The target is a DUF1878 family protein from Peribacillus. Its binding site is a largely helical surface with adjoining loops, and the binder set against it was a 67-residue minibinder.

Target sequence: MNQEEKIKELEYELFLLKHAFFKLQASMAPNLKSRYYELLSHGFTEQEVSELDRFFMWVYGTKNYPTKEEMRKKMADIKNMEMEELHIASVKKILLAYQADGVFPVIDFILEDFQNVDVNTEK

Starting binder sequence: SEDDAGEPVDIADAKTLAILYEVMALEDDDELLEKGERLARENGINVSQMRRFVEEVIEGRRKRRAA

This is the structural model for those sequences.
Amino acid sequence: MNQEEKIKELEYELFLLKHAFFKLQASMAPNLKSRYYELLSHGFTEQEVSELDRFFMWVYGTKNYPTKEEMRKKMADIKNMEMEELHIASVKKILLAYQADGVFPVIDFILEDFQNVDVNTEK
Amino acid sequence: SEDDAGEPVDIADAKTLAILYEVMALEDDDELLEKGERLARENGINVSQMRRFVEEVIEGRRKRRAA
Repeated sequence: MNQEEKIKELEYELFLLKHAFFKLQASMAPNLKSRYYELLSHGFTEQEVSELDRFFMWVYGTKNYPTKEEMRKKMADIKNMEMEELHIASVKKILLAYQADGVFPVIDFILEDFQNVDVNTEK
Repeated sequence: SEDDAGEPVDIADAKTLAILYEVMALEDDDELLEKGERLARENGINVSQMRRFVEEVIEGRRKRRAA
């Protein structure tokens, strides 16, 4: 088996593992608040996570707290998708997962603009 | 150059993150830049990358003050 064929087999194995994990999570821990779970669930690449983490540190350093619309736009830009394709509830879920991790205290201030966003409408 | 030596500025790295929190506590732009570069140098972190990030923060602060 050459290197490209091995990579494709590993990618398929990762795909199977990821979907098995999501089924297990839904069954046994439906209220899990985990940064890496939400990032995996939304398909973030390593570079996209790095850009998001860098943005949160920049917000902390500048105190330029984004509105929920600005946060949605920024996250969509990082993922190279249209803002309309990234639901505001998904943005809040990701922020809540980051909050639960506790690495970026700035998340608390960003979430203040999300108080009226209902995360239970996303299924 | 020696400013390009050292580990990349990696927000996920606990040492780098602690340094950034310490640096970002400063209000004065010149102190922010001086401490950022000094702590990066002292901890084997890429000084040029730290300077670039700190300058982005300084620019963001300037825009906030101008608004």

The site centered on a helical stretch of the target from D53 to T62, which offered the nonpolar side chains of M57, W58 and Y60. Target loops added K63 and N64, along with V103 and F104. All structures and effects described here were computed by a predictive model, and none was measured.

## Variant 1: M24L

Binder M24, in helix 1, rested against target Y60 and G61 and was changed to leucine. With M24L included, the binder was predicted to outbind the starting design. Leucine kept both contacts and also reached target M57, so its branched side chain probably fitted this patch more snugly. M24L was carried forward.

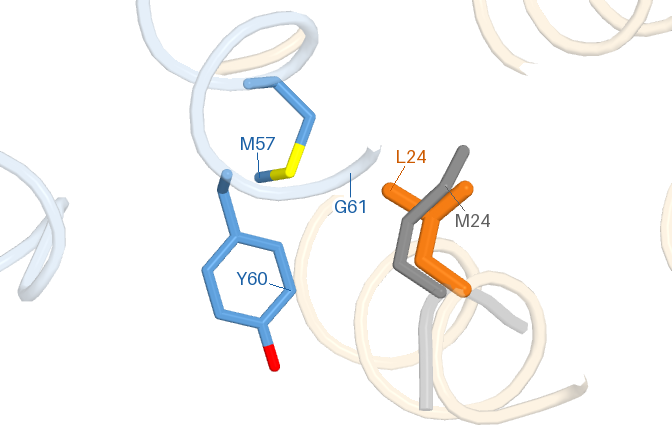
M24L beside target M57, Y60 and G61, with the old side chain gray, the new one orange and target residues blue. Each close-up shows one of several predicted models, with close polar atoms joined by dashes; only those that persist from model to model count as bonds in the text.

## Variant 2: R52E

This mutation reversed the charge of binder R52, a helix 3 residue that only grazed target R54. In summary, R52E was a neutral change in the prediction. Glutamate also made little contact with R54, perhaps too little for the opposite charges to matter. It was not kept.

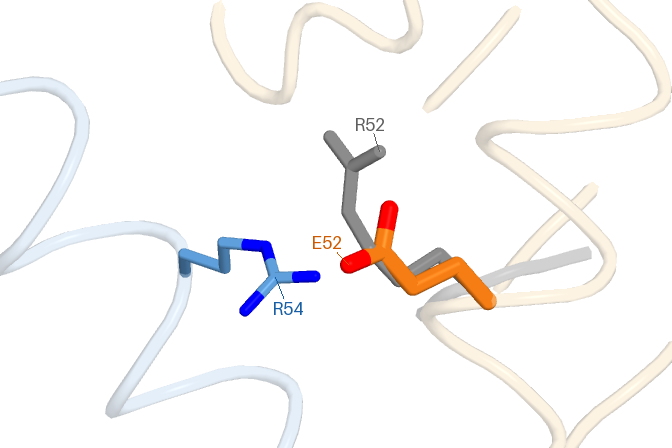
R52E shown with target R54.

## Variant 3: R64F

Binder R64, in helix 3, lay against target K63 and N64 and hydrogen-bonded to the K63 backbone. With R64F, the design was likely a far poorer binder than the running best, as modelled. Phenylalanine touched only N64. Its ring cannot donate a hydrogen bond, which may explain the drop, and arginine stayed.

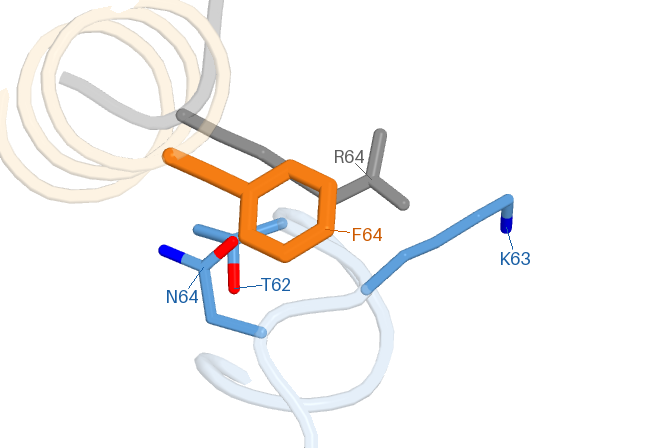
R64F near target T62, K63 and N64.

## Variant 4: F53Y

Binder F53, in helix 3, nestled among target R54, M57 and W58, and F53Y added a hydroxyl to its ring. As long as it carried F53Y, the binder was expected to fall far short of the running best. No reliable complex emerged, and the mutation was dropped. The hydroxyl may have lacked room or a polar partner.

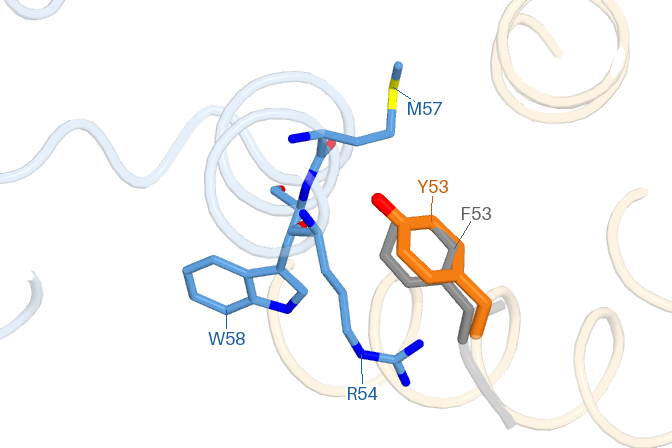
F53Y laid onto the earlier design's pose, with target R54, M57 and W58.

## Variant 5: Y21F

Y21F removed the hydroxyl from binder Y21, which sat in helix 1, touched target M57, Y60 and P105, and hydrogen-bonded to the V103 backbone. The computed verdict was a setback. Phenylalanine preserved the packing and gained a backbone hydrogen bond with target Y60, but the bond to V103 disappeared. That loss was the likely cost, and tyrosine was retained.

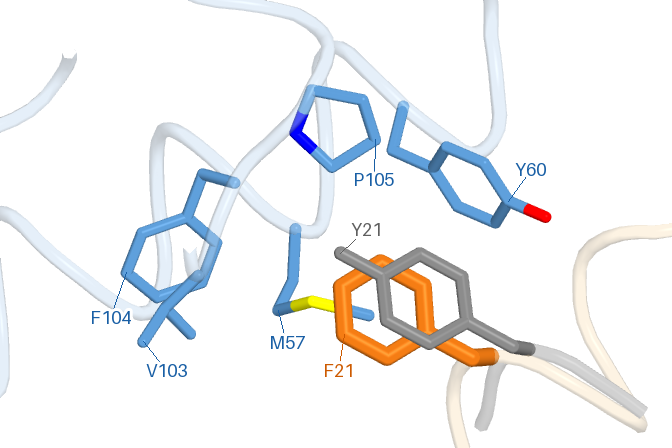
Y21F among target M57, Y60, V103, F104 and P105.

## Variant 6: F53V

Valine replaced binder F53, whose ring contacted target R54, M57 and W58. F53V gave a much poorer predicted binder than the running best and was discarded. The model could not place it on the target with confidence. Valine was probably too small, and together with F53Y this suggested a need for a large, wholly nonpolar side chain.

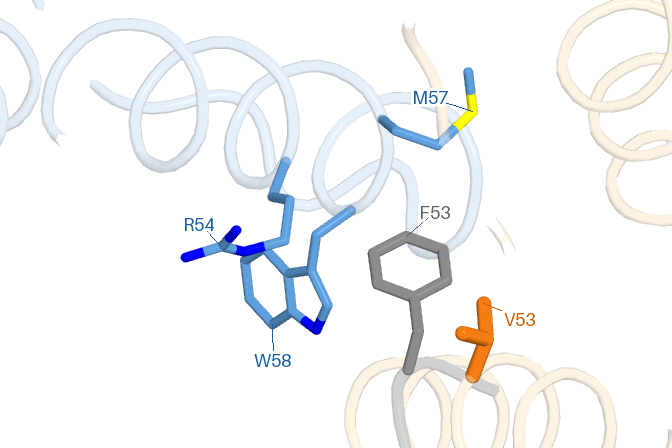
F53V beside target R54, M57 and W58.

## Variant 7: G60A

G60A added a methyl group to binder G60, in helix 3, which made a backbone hydrogen bond with target N64. With this mutation present, the binder was predicted to underperform the running best by a wide margin. No dependable pose was found, so glycine stayed. Crowding in this particular design was possible, but there were no contacts to confirm it.

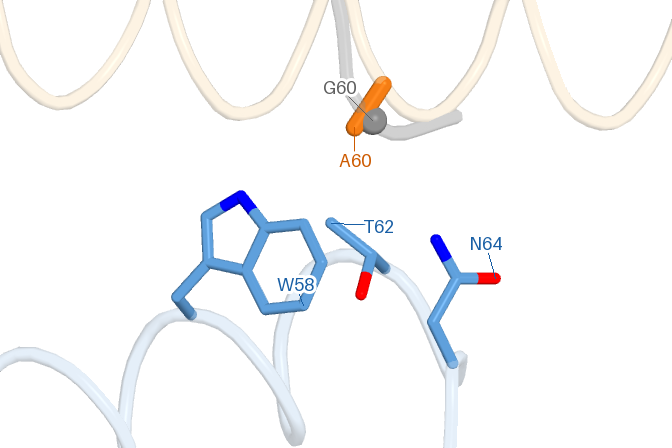
G60A near target W58, T62 and N64.

## Variant 8: V57E

Binder V57, in helix 3, covered target G61 and T62 and was mutated to glutamate. The prediction for V57E amounted to a large setback, and it was rejected. The binder had no convincing placement. Target G61 has no side chain and allows a close approach, which probably left little space or water for a charged group.

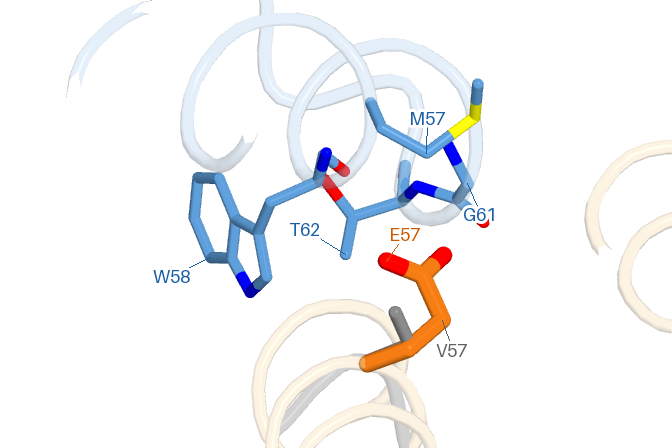
V57E laid onto the earlier design's pose, with target M57, W58, G61 and T62.

## Variant 9: L17R

Arginine replaced binder L17, a helix 1 residue that touched target V103. With L17R in place, the design was modelled as a better binder than the running best. Arginine contacted target M57 and F104 as well as V103. Its long hydrocarbon stem can lie along nonpolar groups while its charged tip stays solvated, a plausible source of the gain. L17R joined M24L in the running best.

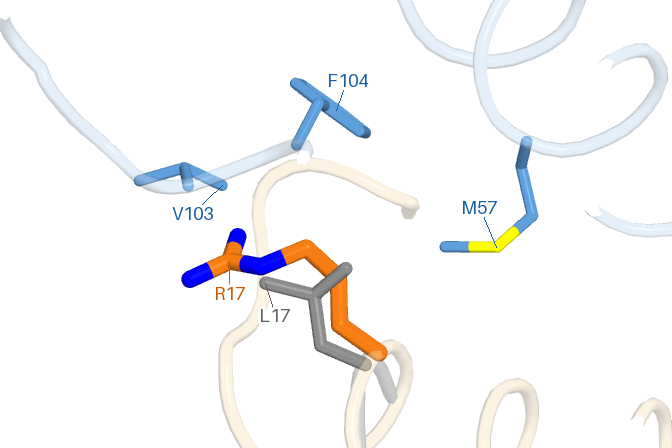
L17R beside target M57, V103 and F104.

## Variant 10: I11Y

Binder I11, in a loop, met target D53, R54, M57 and F104 and was changed to tyrosine. Once I11Y was included, the binder was expected to outbind the running best. Tyrosine kept the first three contacts and added a hydrogen bond to R54, which probably helped.

Its neighbors adjusted too. Binder A12 took over the contact with target F104, binder R17 replaced Y21 as the partner of the target V103 backbone, and binder D10 came near the like-charged target D53. I11Y was carried forward.

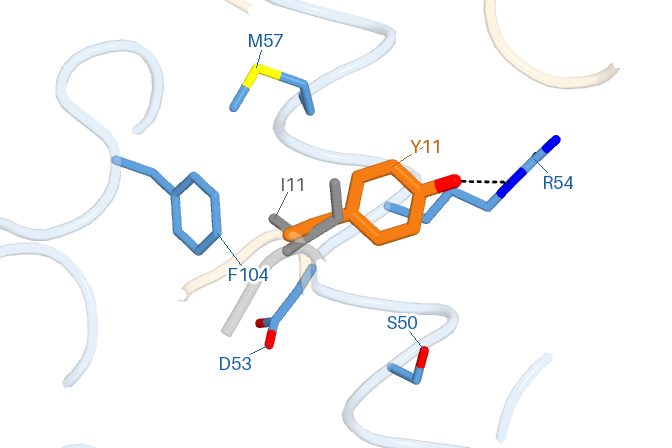
I11Y among target S50, D53, R54, M57 and F104.

## Variant 11: V57H

Histidine replaced binder V57 over target G61 and T62. In sum, V57H was a large predicted setback, and valine remained. As with glutamate, no trustworthy complex resulted. Both replacements are larger and more polar than valine, so size, polarity or both could have been responsible.

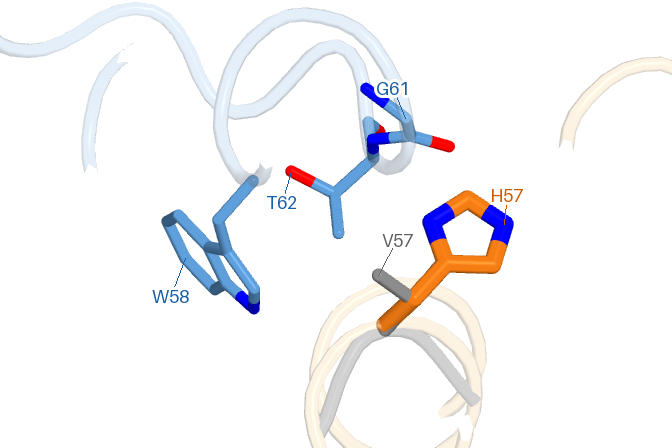
V57H laid onto the earlier design's pose, with target W58, G61 and T62.

## Variant 12: L24P

Binder L24, which leaned on target M57, Y60 and G61, was mutated to proline. L24P made for a far poorer binder than the running best in the model and was dropped. Proline kept Y60 and G61 but lost M57. Lacking an amide hydrogen, it may also have destabilized helix 1.

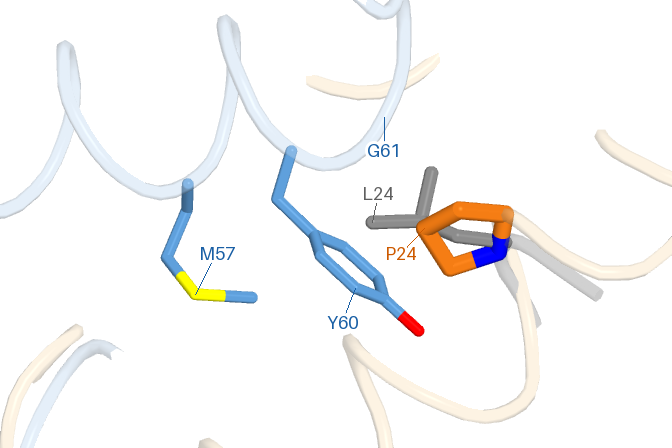
L24P beside target M57, Y60 and G61.

## Variant 13: R52E

R52E was tried again, now alongside L17R and I11Y, with binder R52 still just brushing target R54. With it included, the binder was predicted to track the running best closely. Glutamate remained at the fringe of the interface, where charge apparently mattered little, and it was not adopted.

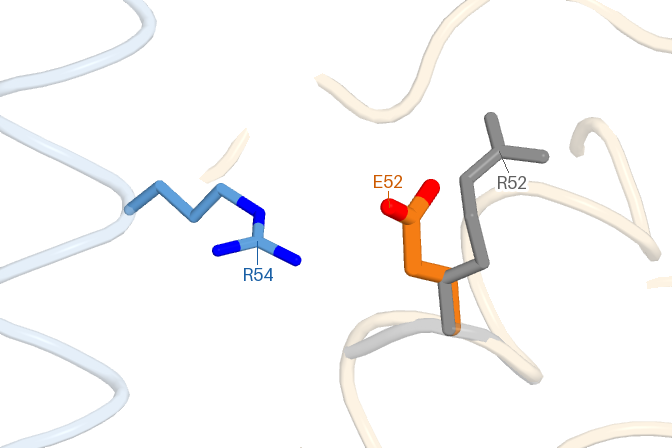
R52E shown with target R54.

## Variant 14: R17Y

Tyrosine replaced binder R17, which spanned target M57, V103 and F104 and hydrogen-bonded to the V103 backbone. The computed result for R17Y was a setback, so arginine stayed. Tyrosine made the same set of contacts, which therefore did not explain the difference.

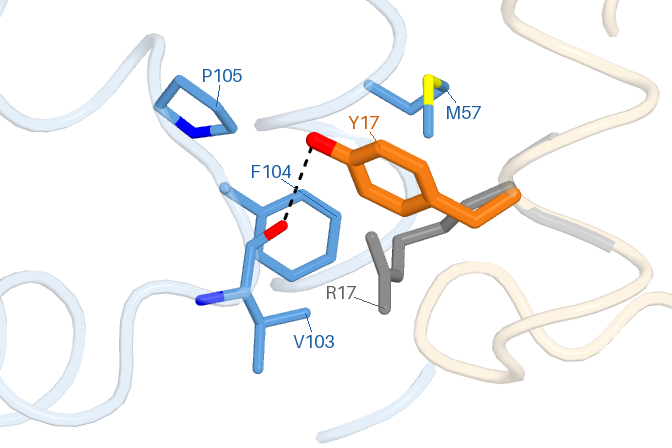
R17Y among target M57, V103, F104 and P105.

## Variant 15: G60A

G60A was repeated in the design that now held R17 and Y11, where binder G60 still had its backbone hydrogen bond with target N64. Here G60A left predicted binding on par with the running best, and it was not kept. Alanine touched target W58 and T62, while the N64 bond and some contacts of binder E56, R61 and R64 vanished. The improved interface elsewhere may have cushioned a change that the earlier design could not absorb.

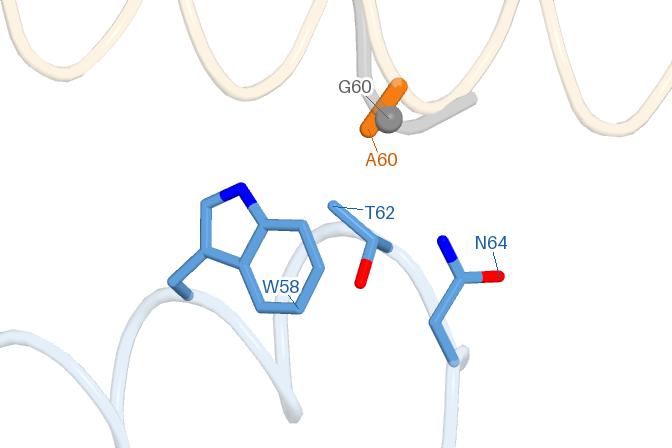
G60A near target W58, T62 and N64.

## Variant 16: E56W

Binder E56, in helix 3, formed a salt bridge with target R54 and a backbone hydrogen bond with W58. Carrying E56W, the binder was expected to stay level with the running best. Tryptophan kept the backbone bond and lay against target R54, F55 and W58, so new packing seemingly offset the lost salt bridge. Glutamate was retained.

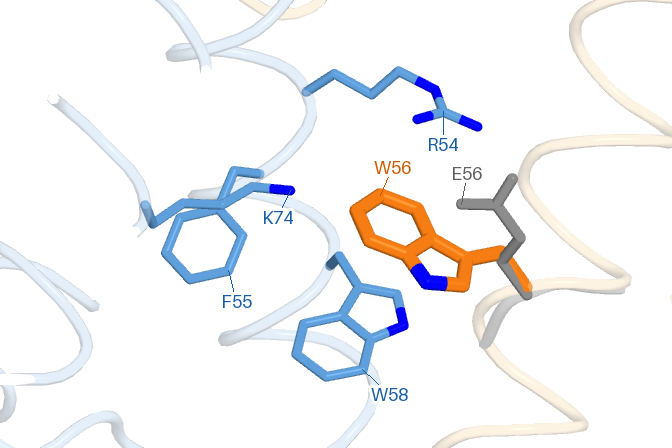
E56W among target R54, F55, W58 and K74.

## What the target wants from a binder

The best design overall combined M24L, L17R and I11Y. It ranked far above the start, with a confidently predicted interface.

Final binder sequence: SEDDAGEPVDYADAKTRAILYEVLALEDDDELLEKGERLARENGINVSQMRRFVEEVIEGRRKRRAA

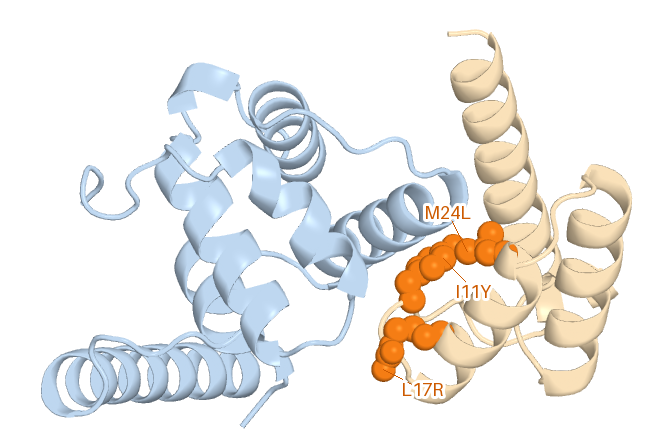
The whole final complex, with the target pale blue, the binder pale orange and side chains that differ from the start as orange spheres.

In the binder's loop and helix 1, the predictions favored surrounding target M57 with Y11, R17, L20, Y21 and L24. Position 11 suited an aromatic residue able to hydrogen-bond to target R54, position 17 a long, flexible arginine, and position 24 a branched aliphatic side chain. Tyrosine was preferred to phenylalanine at position 21, at least while it bonded to the target V103 backbone.

In binder helix 3, they favored a nonpolar ring at 53, a compact hydrophobic residue at 57 and arginine at 64 to reach the target K63 backbone. Positions 52 and 56 tolerated the replacements tried, while glycine was the safer choice at 60. The predictions argued most strongly against a smaller or more polar residue at 53, bulky polar groups at 57, phenylalanine at 64 and proline at 24.